The target was an Asn/Gln amidotransferase domain-containing protein from a candidate bacterial phylum. The site was a largely hydrophobic surface formed by helices and an adjoining loop, with charged residues along its edge. The binder was a 122-residue nanobody, numbered here sequentially rather than by an antibody scheme.

Target sequence: MYKRQLLKSKDVQGEDFLITPENFAELINLIEQGKISSAAAKEVLREMFSKGADPSHIIEEKGLTQVSNAKDLDKIVEKVISDNKDAVEDIRKGKTTVIKFLVGKVMAESKGQANPQVAEKLLSEKLSN

Starting nanobody: QVQLVESGGGVVQAGGSLRLSCAASGSSFRLLVVAWYRQAPGNVRRLVAAINLEDGITNYEDSVRGRFTISRDNAENTVSLQMNSLKPEDTAIYYCNVLVEDLATGRLRHSWGQGTQVTVSS

This is the structural model for those sequences.
Amino acid sequence: MYKRQLLKSKDVQGEDFLITPENFAELINLIEQGKISSAAAKEVLREMFSKGADPSHIIEEKGLTQVSNAKDLDKIVEKVISDNKDAVEDIRKGKTTVIKFLVGKVMAESKGQANPQVAEKLLSEKLSN
Amino acid sequence: QVQLVESGGGVVQAGGSLRLSCAASGSSFRLLVVAWYRQAPGNVRRLVAAINLEDGITNYEDSVRGRFTISRDNAENTVSLQMNSLKPEDTAIYYCNVLVEDLATGRLRHSWGQGTQVTVSS
Repeated sequence: MYKRQLLKSKDVQGEDFLITPENFAELINLIEQGKISSAAAKEVLREMFSKGADPSHIIEEKGLTQVSNAKDLDKIVEKVISDNKDAVEDIRKGKTTVIKFLVGKVMAESKGQANPQVAEKLLSEKLSN
Repeated sequence: QVQLVESGGGVVQAGGSLRLSCAASGSSFRLLVVAWYRQAPGNVRRLVAAINLEDGITNYEDSVRGRFTISRDNAENTVSLQMNSLKPEDTAIYYCNVLVEDLATGRLRHSWGQGTQVTVSS
């Protein structure tokens, strides 16, 4: 059998590019671990059906990874605090609703990849003086 | 939480047809994907057909393409697999697998049916 014929079969229906129980389980695990949002998971599903690629390839290709670990966000959050000293002062004066403005800055700095609940928690902890 | 009822399996002569159904029930969920898998003795579970219920796009294993059709029934949360021109090689336990969204939390979950035997005699 020619290598071209095998590549044609693999490109359309190869195990690497088919929807499999393992691919569905991988997608679910990524959501449960907080690595992608439910909205991103629906986009991954569309790509799996149309292209047959596995979830990890689609997520990397489209930049859909959610950053949920406080350690990974720490550098970004500190930059946001440093860049927005007026908002920080307002929070320390008791304007706690301003923290959502800073969460928005973290989302912008992380290009939408930050988990907003983790970002808010980390901001609250760093500014609680 | 989500309960699955599979039906439609049985014994059929080669060249015959069967229609499998997978009905999901429960509260506060949206059905996103339904997939049929099959497992012959000594083999791994393999995808047969799947449908993404958000956009209606389907996917089929090569060996069943043109013979099997996955479709949503008029009944909400029911998906059927019409199996035509059955061959002895189609003999397997067929499993429904569903991906659902919990409308209260937005979380995705998947569940397996208990399986239904399809036997195609020559």

Every structure and binding outcome described here was computed, not measured. Each candidate was built on, and compared with, the reference, meaning the best design up to that point. Mutations always refer to the nanobody.

## Candidate 1

Ile57→Leu + Leu99→Lys altered a CDR2 residue resting on target Phe49 and a CDR3 residue lying against target Ile28 and Leu45. In this variant, predicted recognition of the target was poorer, and the reference stayed. No reliable pose emerged. Placing a charged lysine among hydrophobic side chains was a plausible cost, though neither mutation was tested alone.

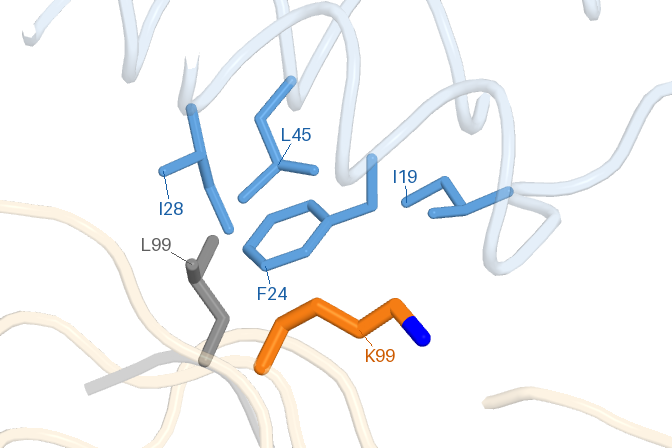
Leu99→Lys near target Phe24, Ile28 and Leu45, with the old side chain gray, the new one orange and target residues blue. Here and below, any dashes link polar atoms that lie close in one sampled model; a bond that most other predictions lack is treated as absent in the text.

## Candidate 2

Val33→Pro + Ile57→Val changed the CDR1 valine nestled against target Phe24, Leu45 and Phe49, along with the isoleucine on Phe49. Basically, the pair pushed predicted binding downward and was dropped. The pose was too uncertain to read, but proline restricts the backbone and removes an amide hydrogen, which may have disturbed this central position.

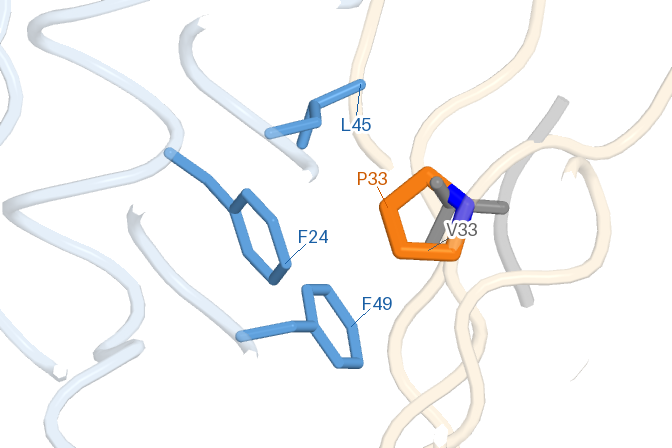
Val33→Pro beside target Phe24, Leu45 and Phe49.

## Candidate 3

Leu108→Phe + His110→Asn replaced CDR3 residues that touched target Ile31 and Ile28, respectively. Taken together, they appeared to favor binding strongly in the prediction, and this became the reference.

Phe108 reached target Leu27 and Ala41 as well as Ile31, while Asn110 and the nanobody's Leu99 both met target Phe24. Nanobody Gly106 lost its backbone hydrogen bond to target Ser38. Fuller hydrophobic packing probably outweighed that loss, although the credit belonged to the pair.

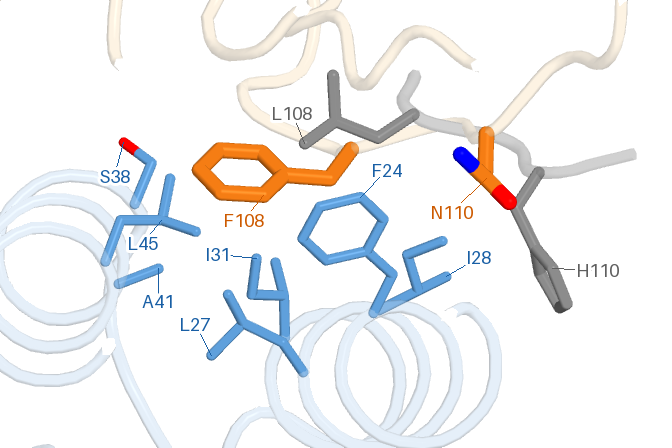
Leu108→Phe + His110→Asn among target Phe24, Leu27, Ile28, Ile31 and Ala41.

## Candidate 4

Val33→Leu + Gly106→Tyr enlarged the valine on target Phe24, Leu45 and Phe49 and a CDR3 glycine that only grazed target Ile31 and Ser38. Predicted recognition was much poorer, and the reference stood. Without a trustworthy pose, crowding at position 33 and lost flexibility at 106 were both possible explanations.

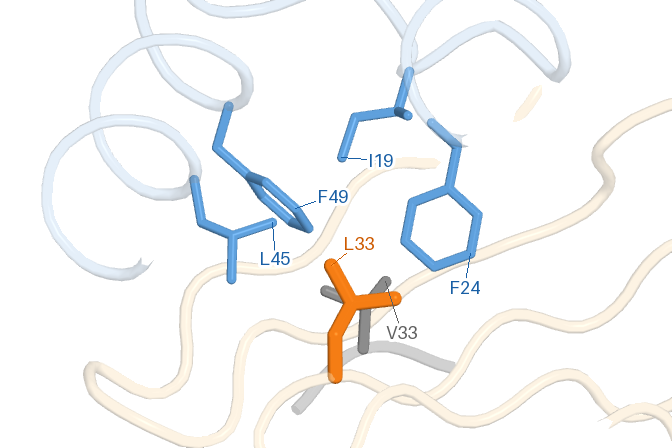
Val33→Leu beside target Phe24, Leu45 and Phe49.

## Candidate 5

Thr105→Pro + Phe108→Leu changed a CDR3 threonine with no consistent target contact and the ring lying on target Leu27, Ile31 and Ala41. The combination pushed modelled binding downward and was not kept.

Leu108 retained only Ile31, Pro105 found no steady partner, and the pose shifted, bringing nanobody Leu32 against target Lys42. The smaller side chain likely filled the patch less well, though the proline may also have contributed.

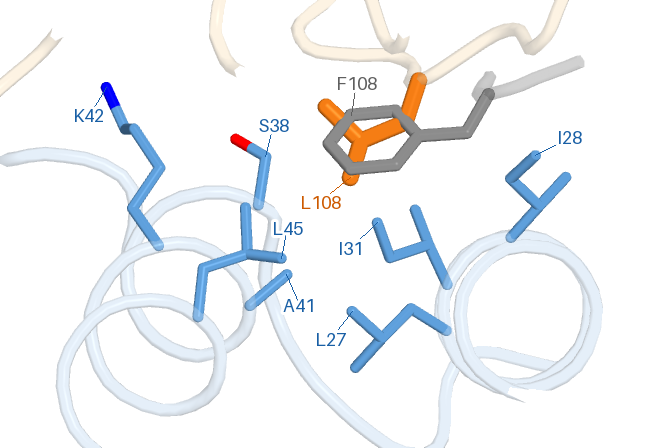
Phe108→Leu near target Leu27, Ile31 and Ala41.

## Candidate 6

Asn59→Arg lengthened a CDR2 residue that merely brushed target Glu15, Asp16 and Phe49. Taken on its own, it appeared to favor binding in the model, and it entered the reference.

Arg59 lay against target Phe49 and hydrogen-bonded to its backbone, while nanobody Arg107 gained packing against target Glu32. Arginine's long stem and hydrogen-donating tip seemed to suit a spot offering both a ring and a backbone carbonyl.

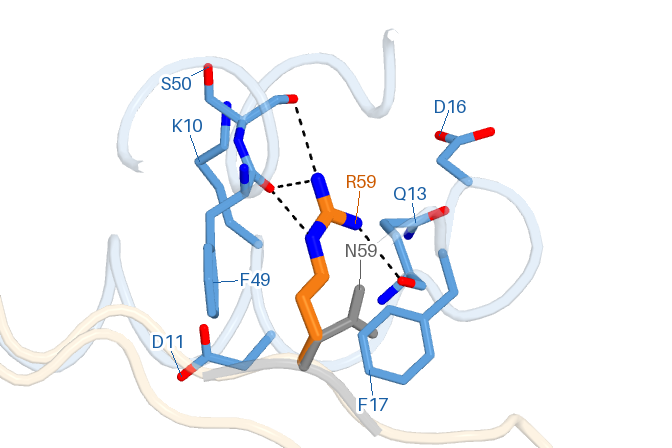
Asn59→Arg near target Asp16, Phe17 and Phe49, with the old binder laid onto the new pose.

## Candidate 7

Arg30→Met + Ile57→Thr removed a CDR1 positive charge close to target Lys42 and made the residue on target Phe49 more polar. In this variant, predicted recognition was intact but no better, so the reference remained.

Met30 hardly reached Lys42, Thr57 still met Phe49, and nanobody Glu54 settled against target Arg46. Unless the effects cancelled, neither the charge repulsion nor the isoleucine's extra bulk mattered much.

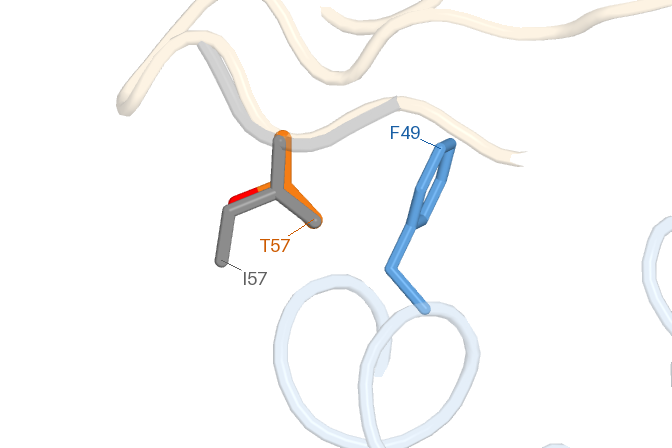
Ile57→Thr beside target Phe49, with the old binder laid onto the new pose.

## Candidate 8

Val33→Pro, now alone, replaced the valine against target Phe24, Leu45 and Phe49. It pushed predicted binding sharply downward and was discarded. Proline touched the same residues, so the contacts did not explain the drop. A backbone poorly suited to proline was one possibility.

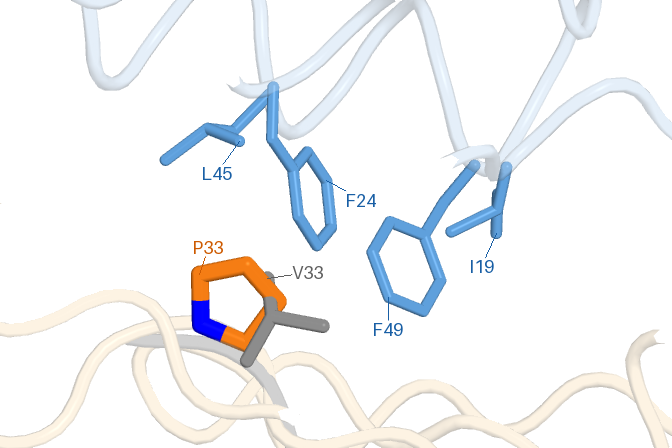
Val33→Pro with target Ile19, Phe24, Leu45 and Phe49.

## Candidate 9

Asn52→Leu + Ile57→Thr + Gly106→His changed the CDR2 asparagine and isoleucine on target Phe49, plus the glycine skimming target Ile31 and Ser38. Together they appeared to favor binding in the prediction, and all three were carried forward.

In a shifted pose, Leu52 spanned target Leu45, Arg46 and Phe49. Thr57 stayed on Phe49, and His106 remained peripheral. Nanobody Glu54 gained packing on target Arg46, and nanobody Arg59 on target Ile19. Leucine's broader nonpolar contact was a likely contributor, but it was not isolated.

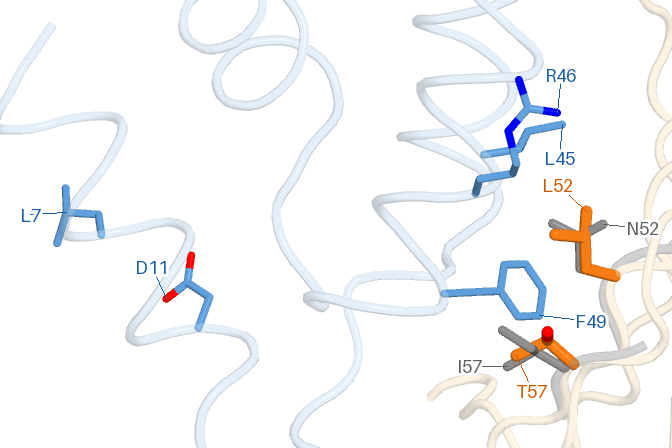
Asn52→Leu + Ile57→Thr near target Leu45, Arg46 and Phe49.

## Candidate 10

Leu52→Ala + Asn110→Phe shrank the residue covering target Leu45, Arg46 and Phe49 and enlarged the one on target Phe24. Modelled recognition was much poorer, leaving the reference unchanged.

Ala52 kept only Phe49, while Phe110 met target Ala25 and Ile28 instead of Phe24. A gap at 52, an oversized ring at 110, or both could have been responsible.

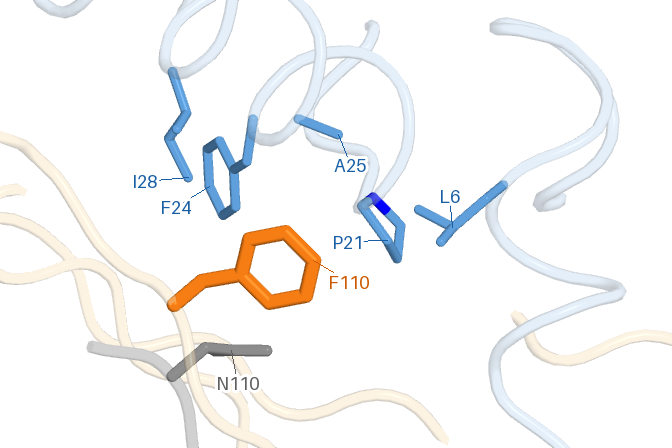
Asn110→Phe near target Phe24, Ala25 and Ile28.

## Candidate 11

Asn110→Thr exchanged the residue on target Phe24 for another small polar one. Basically, it moved predicted binding nowhere and was not adopted.

Thr110 kept the Phe24 contact. Nanobody Leu47 and Phe108 picked up target Ile19 and Leu27, respectively, while nanobody Leu52 and Arg59 let go of target Leu45 and Ile19. Either compact side chain apparently sufficed.

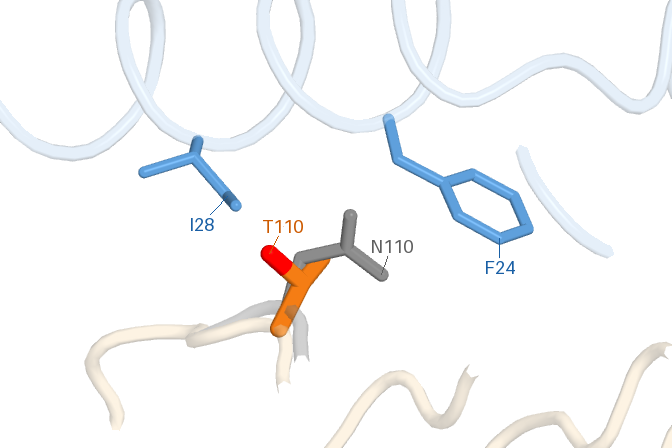
Asn110→Thr beside target Phe24 and Ile28.

## Candidate 12

Leu52→Arg + Glu54→Phe + Asn110→Ile replaced the leucine on target Leu45, Arg46 and Phe49, the CDR2 glutamate salt-bridged to Arg46, and the asparagine on target Phe24. As a set, they appeared to disfavor binding in the model and were dropped.

The nanobody docked differently. Arg52 hydrogen-bonded to the backbone of target Phe17 and Ile19, Phe54 lay on target Gln13, Gly14 and Phe17, and Ile110 touched target Phe24, Ile28 and Leu45. Losing the salt bridge while adding a positive charge may have driven CDR2 away from Arg46.

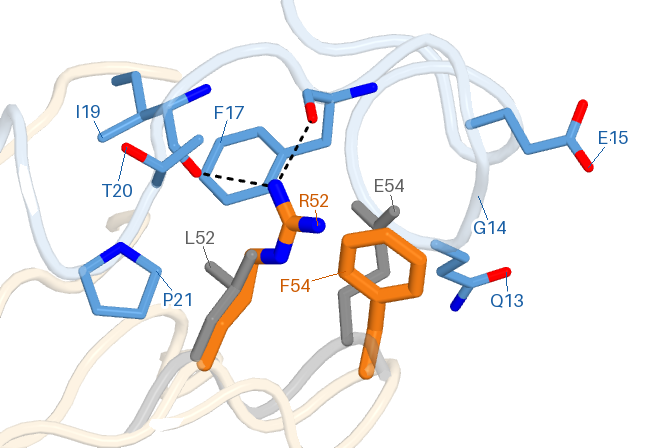
Leu52→Arg + Glu54→Phe near target Gln13, Gly14, Phe17 and Ile19, with the old binder laid onto the new pose.

## Candidate 13

Thr57→Met lengthened a side chain resting on target Phe49. Predicted recognition was essentially unchanged, and the reference kept threonine. Met57 also reached target Ser50, and nanobody Phe108 touched target Lys42. The added contacts brought no evident benefit, suggesting that position 57 was permissive.

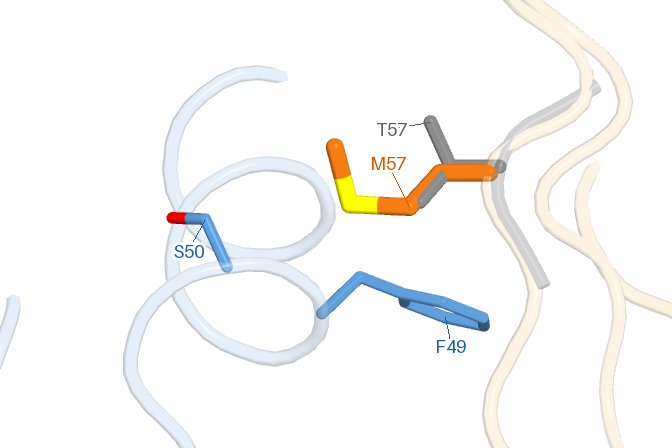
Thr57→Met beside target Phe49 and Ser50.

## Candidate 14

Arg59→Leu + Phe108→Val replaced the ring on target Ile31 and Ala41 and the arginine that lay on target Phe17, Ile19 and Phe49 and bonded to the Phe49 backbone. The pair pushed computed binding steeply downward and was set aside.

Leu59 preserved the packing but could not form the hydrogen bond. Val108 touched target Ile28 and Ile31 but missed Ala41, and nanobody Leu47 gained target Ile19. Both the missing bond and the smaller side chain at 108 could have contributed.

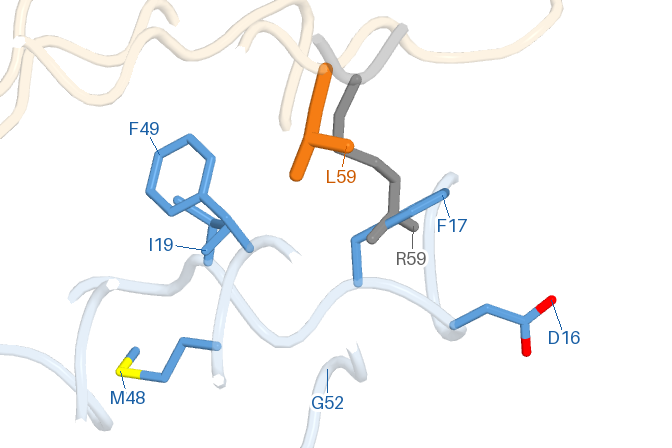
Arg59→Leu near target Phe17, Ile19 and Phe49.

## Candidate 15

Arg59→Trp put a bulky ring in place of the arginine on target Phe17, Ile19 and Phe49. Taken on its own, it appeared to disfavor binding in the prediction, so arginine stayed.

The pose shifted. Trp59 kept Phe17 and hydrogen-bonded to the backbone of target Gly14, but left Ile19 and Phe49, while nanobody Leu52 lost target Leu45. The rigid ring seemed unable to reproduce arginine's hold on Phe49.

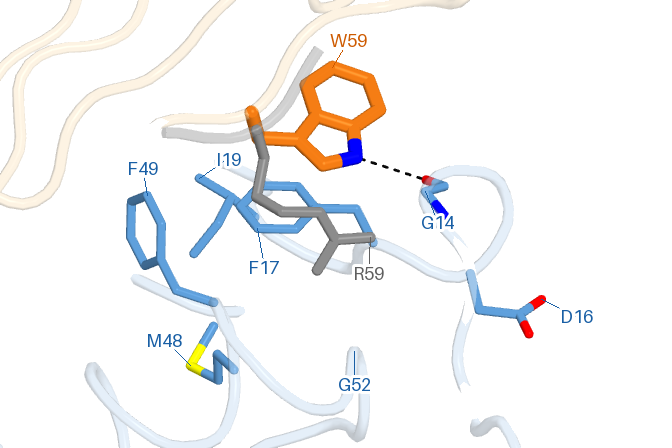
Arg59→Trp near target Gly14, Phe17, Ile19 and Phe49.

## Candidate 16

Leu52→Trp enlarged the residue against target Leu45, Arg46 and Phe49. In this variant, predicted recognition was far poorer, and the reference held.

Trp52 touched the same residues, but the pose moved. Nanobody Val33 lost target Phe24, and nanobody Glu54 lost its packing and salt bridge with target Arg46. Nanobody Asp55 took over that bridge, and nanobody Arg59 met target Leu18. The large ring probably displaced its neighbors from their better positions.

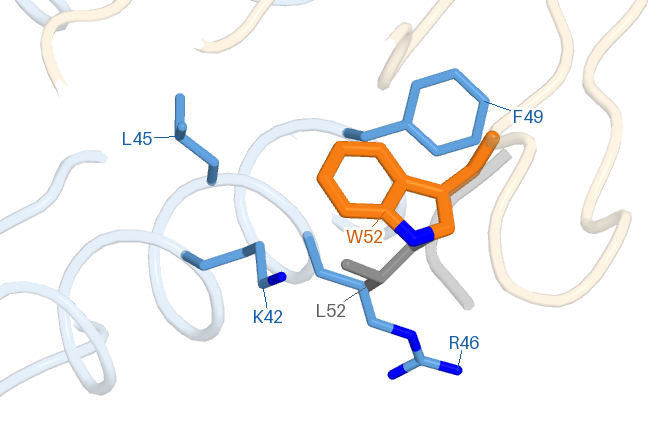
Leu52→Trp beside target Lys42, Leu45, Arg46 and Phe49.

## The resulting design

The best design was candidate 9, carrying Asn52→Leu + Ile57→Thr + Asn59→Arg + Gly106→His + Leu108→Phe + His110→Asn. Its predicted binding was far better than that of the starting nanobody, with moderate confidence in the modelled interface.

Final nanobody: QVQLVESGGGVVQAGGSLRLSCAASGSSFRLLVVAWYRQAPGNVRRLVAAILLEDGTTRYEDSVRGRFTISRDNAENTVSLQMNSLKPEDTAIYYCNVLVEDLATHRFRNSWGQGTQVTVSS

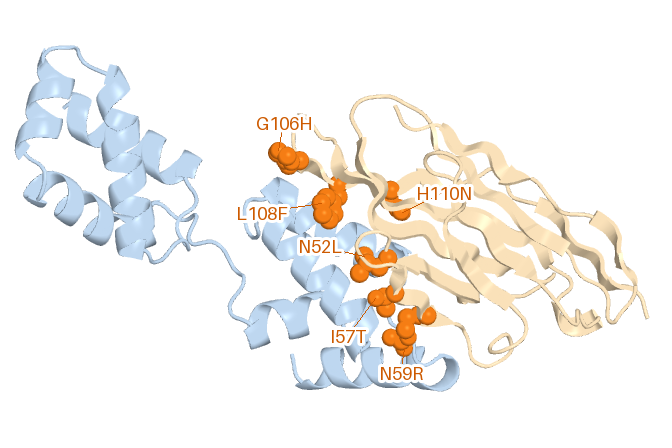
The final complex, with the target pale blue, the nanobody pale orange and the side chains that differ from the start as orange spheres.

## What the predictions favored

The predictions favored well-fitted hydrophobic cover of target Phe24, Ile28, Leu45 and Phe49, supplied by nanobody Val33, Leu52 and Leu99. They favored arginine at nanobody position 59, for packing and a bond to the target Phe49 backbone. The best designs also had an aromatic ring at 108, over target Ile31 and Ala41, and a small polar residue at 110, against target Phe24. Around this core, nanobody Glu54 and Glu101 paired with target Arg46 and Lys42, and framework Tyr37 and Trp112 rested on target Pro21. Position 57 tolerated threonine or methionine.

The clearest things to avoid were proline at nanobody position 33 and tryptophan at 52 or 59. Lysine at 99, leucine at 33, alanine or arginine at 52, smaller residues at 108 and large hydrophobic ones at 110 were also suspect, though these were tried only alongside other mutations.